The target is a HicB family antitoxin of a type II toxin-antitoxin system from Mesorhizobium.

Target sequence: MAAERGSLICHGFRTAIDEEGMRATRYVPLINGHTGSWRVWFPDVPSFVAVGPTAADALRDAFGAVADRLDYCEAEDLPAPDPRTIDELLDDPEVKVHLSVGAKLVEM

Starting nanobody, numbered sequentially along the chain: QVQLQESGGGLVQAGGSLRLSCAASGRTDSINIVGWFRQAPGKEREFVAAINWIGGSTNYADSVKGRFTISRDNAKNTVYLQMNSLKPEDTAVYYCAAGLGYLFTNPNGYWGQGTQVTVSS

Computed backbone of the complex, before any changes:
Amino acid sequence: MAAERGSLICHGFRTAIDEEGMRATRYVPLINGHTGSWRVWFPDVPSFVAVGPTAADALRDAFGAVADRLDYCEAEDLPAPDPRTIDELLDDPEVKVHLSVGAKLVEM
Amino acid sequence: QVQLQESGGGLVQAGGSLRLSCAASGRTDSINIVGWFRQAPGKEREFVAAINWIGGSTNYADSVKGRFTISRDNAKNTVYLQMNSLKPEDTAVYYCAAGLGYLFTNPNGYWGQGTQVTVSS
Repeated sequence: MAAERGSLICHGFRTAIDEEGMRATRYVPLINGHTGSWRVWFPDVPSFVAVGPTAADALRDAFGAVADRLDYCEAEDLPAPDPRTIDELLDDPEVKVHLSVGAKLVEM
Repeated sequence: QVQLQESGGGLVQAGGSLRLSCAASGRTDSINIVGWFRQAPGKEREFVAAINWIGGSTNYADSVKGRFTISRDNAKNTVYLQMNSLKPEDTAVYYCAAGLGYLFTNPNGYWGQGTQVTVSS
């Protein structure tokens, strides 16, 4: 991936998530979308995507969903998913495919 | 759930063309990205092309850039791979995959059964 790092990463969304979602900020999401239809998912937390009419709405719902997953893991004494850093994700070949077609990583 | 069905593979002479289709059905409103991958005998599966389901932006592996074009038909929930100027090195089973979650690999993605493309010299 030869694209400049700054063009692959979004910032400035931390105030969009609530206290519940803050517990999940160790996980780095991908975002994709356009006006009225935003999608958020996590390379390291499989099996769901959050959708919202704005990027902020989708991110809030996504982090809330991960927080719920973490509560479930704790209650069932299951290991939480293992988070990777932005730098590790930028080197992941499958993440690179998403970035190459316009999705972005979100740094909270 | 999403189901993907590839079609359009076959035998073609070098320099020829084929168009592959990937028809999506089921919960297609959850798709973020569709990609084509290929696997030749004895080799690892490799990326060929991808299209952003939402915005339509595309990207290609260097080995196919300029020869292959990925596109979609929104009305038919179908993604196409137009393959021109085919070479024997393009011989492989071609798979389409839809990314949801992390990303194309199980459990995070949905894959078709594959369609064989054979390019003879």

All structures and binding outcomes described here are computed predictions, not measurements.

Trial 1 applies Asp29Glu + Leu103Ile to the starting design. In CDR1, the backbone of Asp29 hydrogen bonds to target Arg39; in CDR3, Leu103 grazes target Glu94 and His98. The variant is expected to be a weaker binder and is dropped. Glu29 keeps the backbone bond, Ile103 settles against target Val97, and binder Ile54 gains a backbone bond to target His34. Binder Tyr102, however, loses its hydrogen bond to target Arg84, perhaps because branching next to the backbone at 103 shifts the loop.

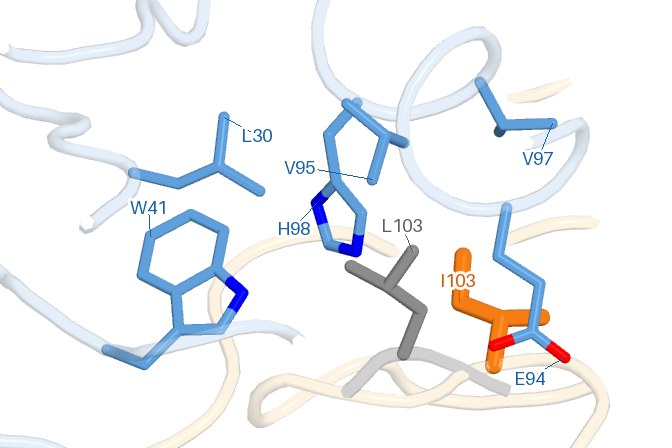
Leu103Ile beside target Glu94, Val97 and His98, with the old side chain gray, the new one orange and target residues blue. Each close-up shows one of several predicted models, with close polar atoms joined by dashes; the text counts only contacts that most of the models share.

Trial 2 makes Asn32Asp + Tyr102Glu. Binder Asn32 rests against target Arg39 and Trp41, while Tyr102 lies on target Pro43, Asp92, Glu94 and Val95 and hydrogen bonds to Arg84. The prediction is a stronger binder, and both mutations enter the running best. Asp32 hydrogen bonds to target Trp41 and, through its backbone, to target Asn32. Glu102 bonds to the backbone of target Ser47, and binder Ser30 gains a backbone bond to target Arg39. These polar links may outweigh the lost aromatic packing, though neither mutation is tested alone.

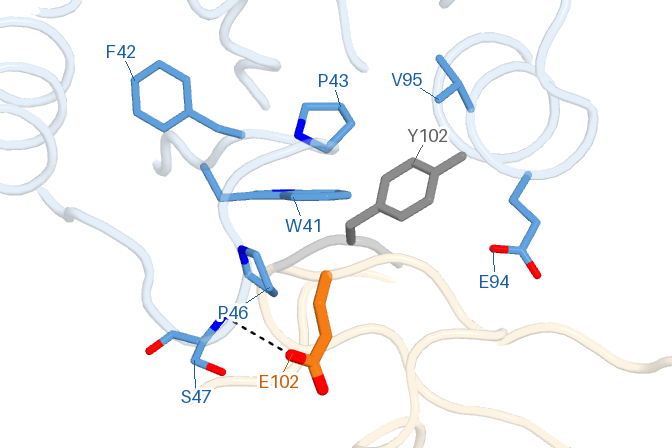
Tyr102Glu among target Pro43, Ser47, Glu94 and Val95.

Trial 3 tests Asp32Gly + Thr58Asp. Asp32 holds its new bonds to target Asn32 and Trp41, and Thr58 in CDR2 only brushes target Ser100 and Val101. Weaker binding is expected, so the running best stands. Gly32 keeps the backbone bond but has no side chain to offer target Trp41, which also loses its packing with binder Leu103. Since Asp58 remains peripheral, the missing carboxylate at 32 is the likelier cause.

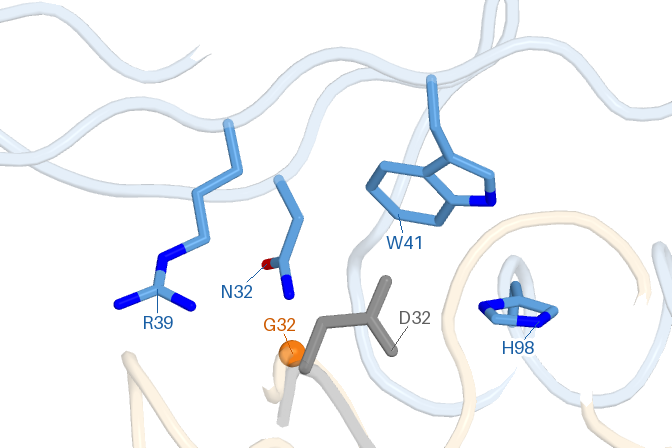
Asp32Gly near target Asn32, Arg39 and Trp41.

Trial 4 pairs Asp32Glu + Gly101Arg. Asp32 bonds to target Asn32 and Trp41, and Gly101 in CDR3 skims target Trp41, Ser47, Phe48 and Val49. This design is expected to be a much weaker binder and is discarded. No reliable pose emerges, so any explanation is tentative: glutamate may overreach the aspartate's partner, and arginine may not fit where glycine passes close to the target.

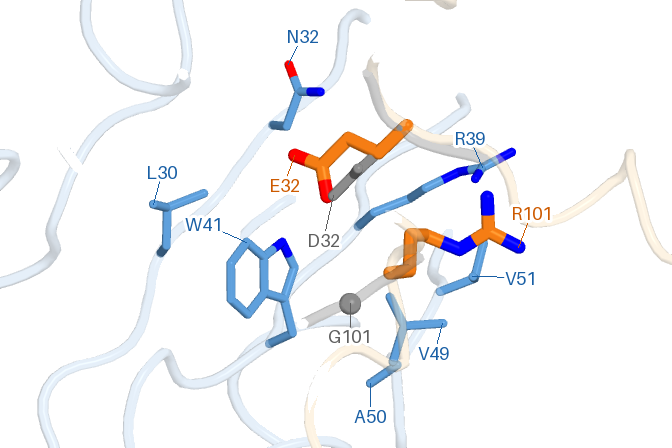
Asp32Glu + Gly101Arg laid onto the earlier design's pose, with target Arg39, Trp41 and Val49.

Trial 5 introduces Ile33Val + Gly109Ala. Ile33 in CDR1 sits against Val97, His98 and Val101 on a target helix, whereas Gly109 in CDR3 has no lasting contact. Predicted binding is far weaker, and neither mutation is kept. Val33 reaches only target Val101, Ala109 stays out of contact, and the pose shifts. Binder Asp32 gains a salt bridge to target Arg39 and binder Asn59 meets target Val97, but the backbone bonds from binder Asp29, Ile31 and Asp32 disappear. The shorter side chain plausibly seats CDR1 less well.

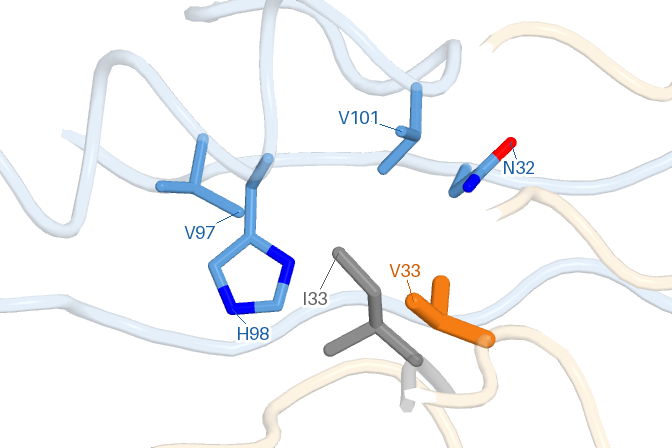
Ile33Val facing target Val97, His98 and Val101.

Trial 6 combines Ile33Val + Asn108His. Ile33 again starts on the target helix, and Asn108 in CDR3 lightly touches target Ser47. The result is expected to be a weaker binder than the running best and is set aside. Val33 retains target His98 and Val101 but misses Val97, His108 finds no steady partner, and binder Ser30 loses its bond to target Arg39. Both valine variants give up Val97, suggesting that isoleucine's extra carbon matters, although their unequal setbacks imply that the accompanying mutations matter too.

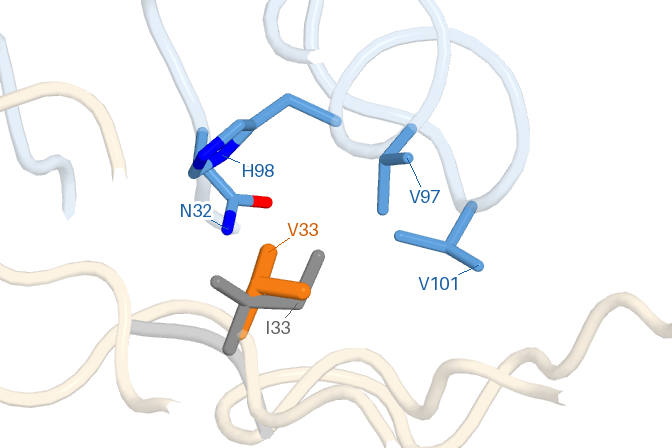
Ile33Val with target Asn32, Val97, His98 and Val101.

Trial 7 brings in Gly101Phe + Glu102Phe. Gly101 lies lightly against target Trp41 and Ser47 through Val49, and Glu102 bonds to the backbone of target Ser47. The model expects a weaker binder, leaving the running best unchanged. Phe101 makes no steady contact and Phe102 only grazes target Glu94. Binder Asp32 gains packing on target Asn32, but hydrogen bonds from binder Ser30 to target Arg39 and binder Thr105 to target Glu94 are lost. The rings seem to displace polar contacts without finding a pocket.

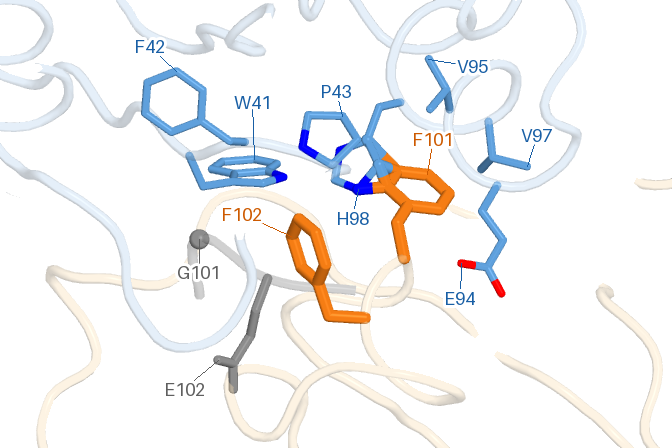
Gly101Phe + Glu102Phe near target Trp41, Pro43 and Glu94, with the old binder laid onto the new pose.

Trial 8 makes Asp32Glu + Ser57Arg. Asp32 bonds to target Asn32 and Trp41, and Ser57 in CDR2 nestles against target Val101. A much weaker binder is expected, and the pair is dropped. The complex cannot be placed with confidence. Glu32 is shared with trial 4, which casts suspicion on its extra length, but a long, charged arginine beside a valine could also be responsible.

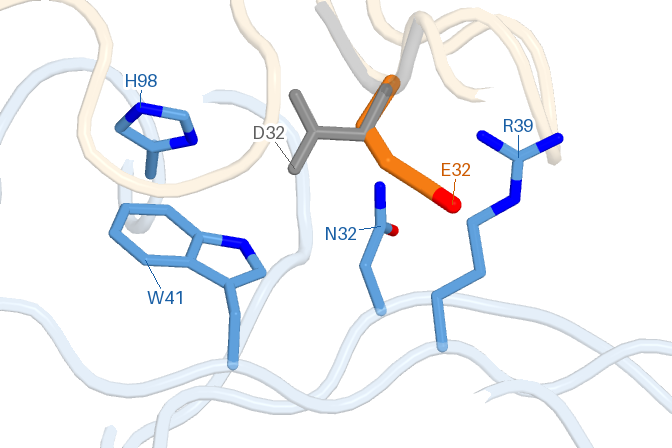
Asp32Glu laid onto the earlier design's pose, beside target Asn32, Arg39 and Trp41.

Trial 9 tests Ile33Ser + Asn52Leu. Ile33 covers target Val97, His98 and Val101. Asn52 in CDR2 hydrogen bonds to target Asn32 and to the backbone of target Val101, against which it also packs. Binding is predicted to be far weaker, so the running best holds. There is no dependable pose to inspect, but serine offers little nonpolar surface and leucine cannot make the amide's bonds, so both holds on the helix probably suffer.

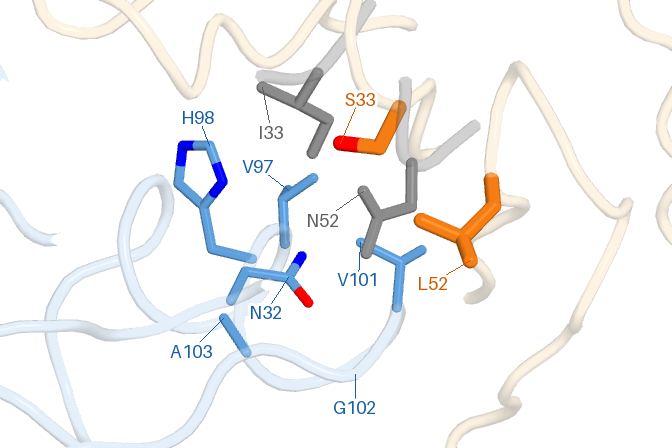
Ile33Ser + Asn52Leu around target Asn32, Val97, His98 and Val101.

Trial 10 applies Ile54Ser + Thr105Ser. Ile54 in CDR2 lies across target Asn32, Gly33, His34 and Arg39. Thr105 in CDR3 packs against target Glu94 and bonds to it through both backbone and side chain. This variant is expected to be a stronger binder and becomes the running best. Ser54 only skims the old partners, while Ser105 preserves the hydrogen bonds. Binder Gly101 now forms a backbone-to-backbone bond with target Ser47, and binder Glu102 adds a bond to that serine, though binder Ser30 releases target Arg39. Less bulk may let CDR3 settle closer; which mutation helps is unresolved.

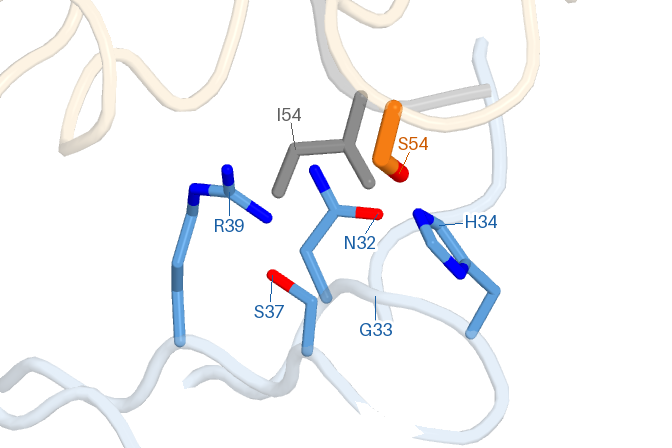
Ile54Ser beside target Asn32, Gly33, His34 and Arg39.

Trial 11 joins Ile33Thr + Leu103Ile. Ile33 rests on target Val97, His98 and Val101, and Leu103 by now packs against target Trp41, Pro43 and Glu94. The design is expected to bind much more weakly and is not carried forward. Its pose is too uncertain to read. Threonine is shorter and more polar than isoleucine, and Ile103 branches earlier than leucine, so either could spoil a close nonpolar fit.

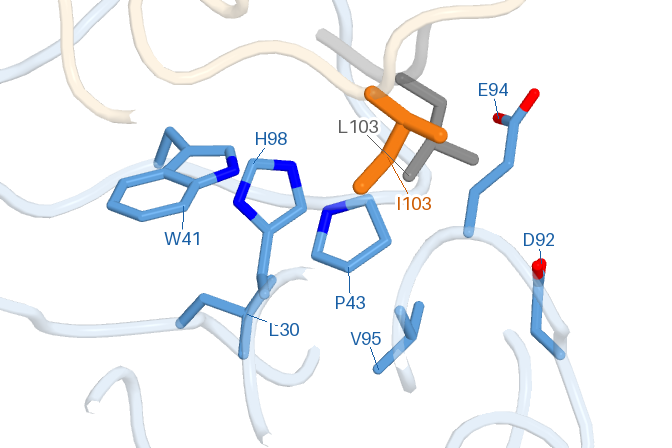
Leu103Ile among target Trp41, Pro43, Glu94 and Val95.

Trial 12 changes neighboring CDR2 residues with Ser57Gly + Thr58Pro. Ser57 packs against target Val101, and Thr58 grazes target Ser100 and Val101. The expectation is a weaker binder, and the running best remains. Both new residues make only glancing contact with target Val101. Removing the serine side chain probably costs packing, and proline may strain the local backbone.

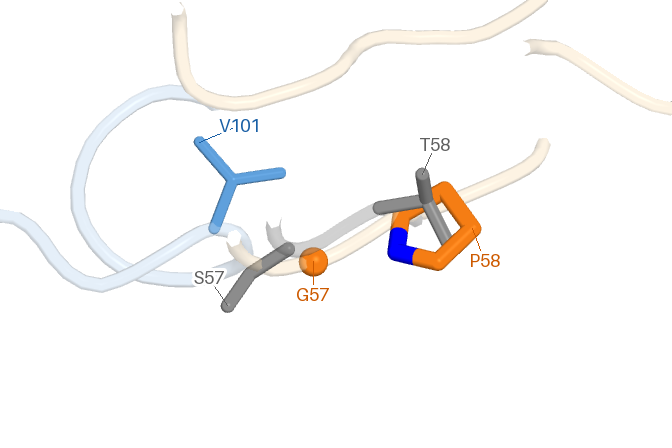
Ser57Gly + Thr58Pro next to target Val101.

Trial 13 introduces Leu100Ile + Glu102Gly in CDR3. Leu100 just reaches target Val49, while Glu102 rests on target Pro46 and bonds to the side chain and backbone of target Ser47. The variant is expected to be a stronger binder, and both mutations join the running best. Ile100 brushes target Arg39, Gly102 makes a backbone bond to target His98, and binder Leu103 gains target Val95. In CDR1, Asp32 forms a salt bridge with target Arg39 and Ser30 regains its bond there, while the backbone bonds from Asp29, Ile31 and Asp32 go. Glycine's flexibility may let CDR3 approach the helix, though Ile100 could contribute.

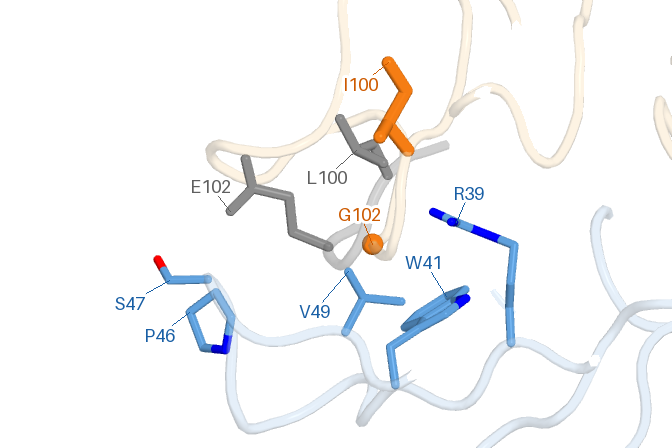
Leu100Ile + Glu102Gly with target Arg39, Pro46, Ser47 and Val49.

Trial 14 pairs Ser57Ile + Leu103Met. Ser57 sits against target Val101, and Leu103 against target Trp41, Glu94 and Val95. Far weaker binding is predicted, and the variant is discarded. No trustworthy pose results. Isoleucine may crowd a spot suited to serine, and flexible methionine may hold CDR3 less firmly than leucine.

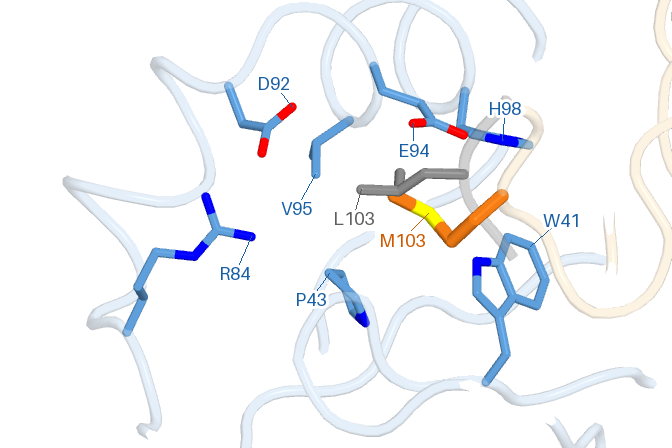
Leu103Met near target Trp41, Glu94, Val95 and His98.

Trial 15 tests Gly99Leu + Leu103Met. Gly99 in CDR3 has no steady partner, and Leu103 packs against target Trp41, Glu94 and Val95. This is expected to be a much weaker binder, so the running best stays. Leu99 grazes target His98, Met103 extends to target Pro43 and His98, and binder Gly102 gains a backbone bond to target Trp41. Yet binder Ile33 and Phe104 both lose target Val97, and binder Asn52 loses its bond to target Asn32. The added bulk appears to pry other anchors loose.

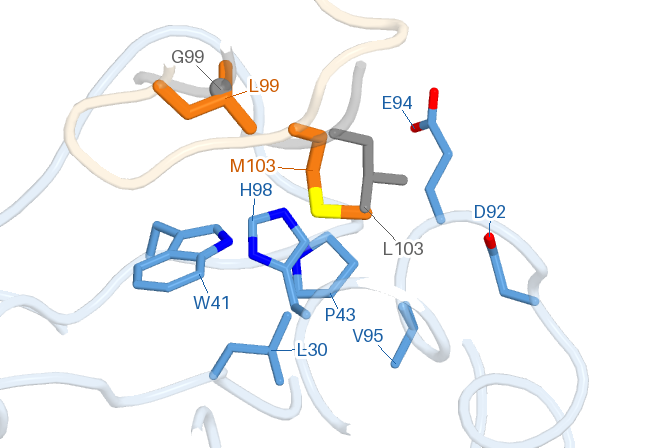
Gly99Leu + Leu103Met with target Trp41, Pro43, Val95 and His98.

Trial 16 makes Asn52Val + Phe104Trp. Asn52 bonds to target Asn32 and the backbone of target Val101. Phe104 in CDR3 lies on target Val97, with its backbone bonded to target Glu94. The model anticipates a far weaker binder, and neither mutation is retained. The binding mode is left undetermined. Valine, like leucine earlier, cannot supply the amide's hydrogen bonds, and tryptophan may be too large for the site.

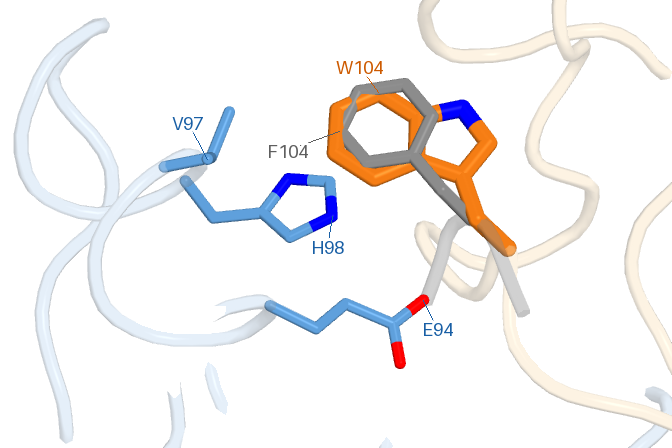
Phe104Trp beside target Glu94, Val97 and His98.

Trial 17 combines Leu103Met + Asn106Ser in CDR3. Leu103 contacts target Trp41, Glu94 and Val95, and Asn106 brushes target Pro43 and Pro46. The variant is expected to be a much weaker binder and is dropped. Met103 keeps the leucine's partners and adds target His98, Ser106 drifts out of contact, and binder Asp32 stops packing on target Arg39. These modest changes do not explain so large a setback, though every Met103 variant fares badly.

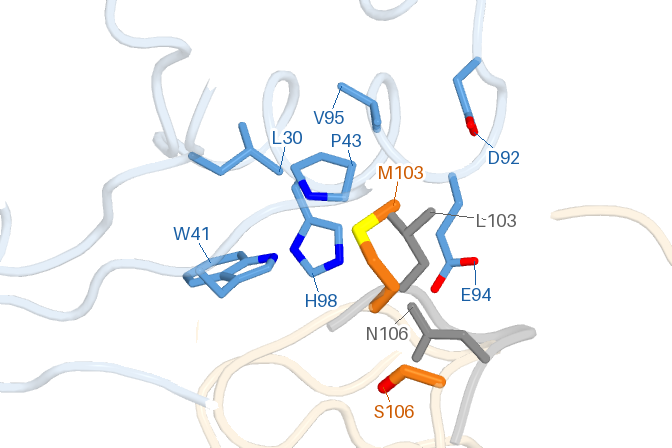
Leu103Met + Asn106Ser near target Trp41, Pro43, Glu94 and His98.

The overall best is the design from trial 13, which differs from the start by Asn32Asp + Ile54Ser + Leu100Ile + Tyr102Gly + Thr105Ser. It is expected to be a far stronger binder than the starting nanobody, and its interface is predicted with confidence.

Final sequence: QVQLQESGGGLVQAGGSLRLSCAASGRTDSIDIVGWFRQAPGKEREFVAAINWSGGSTNYADSVKGRFTISRDNAKNTVYLQMNSLKPEDTAVYYCAAGIGGLFSNPNGYWGQGTQVTVSS

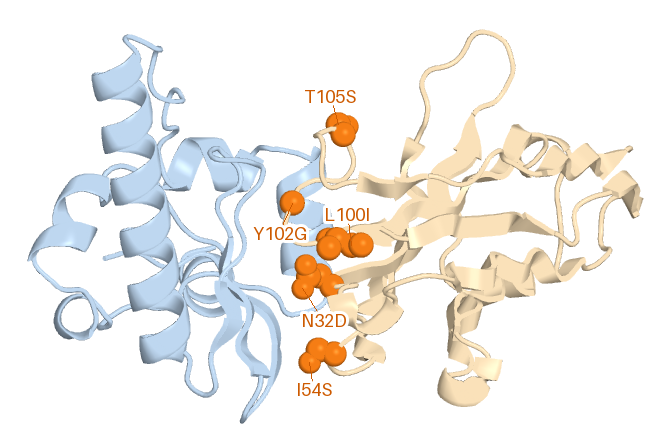
The whole final complex, with the target pale blue, the binder pale orange and the side chains that differ from the start as orange spheres.

The predictions favor a binder that grips the target helix from Glu94 to Val101 with closely fitted nonpolar side chains. Binder Ile33, framework Phe47 and Phe104 converge on target Val97, while binder Leu103 lies against target Trp41, Glu94 and Val95, and binder Pro107 rests on target Pro46. Polar groups secure the edges: an aspartate at binder position 32 pairs with target Arg39, helped by the Ser30 backbone; binder Asn52 bridges target Asn32 and Val101; binder Asn59 bonds to target Ser100; and binder Ser105 and the Phe104 backbone hold target Glu94. Small residues suit the binder nearby, with serine at 54 and 57 and glycine at 99, 101 and 102, the last bonding to target His98 through its backbone.

The predictions disfavor shortening Ile33, replacing Asn52 with a nonpolar residue, changing Asp32 to glutamate or glycine, swapping Leu103 for isoleucine or methionine, and adding bulk at 57, 99, 101 or 104. Because every trial changes two residues, these preferences are inferences, firmest where a position fares alike with different accompanying mutations, as at 33 and 103.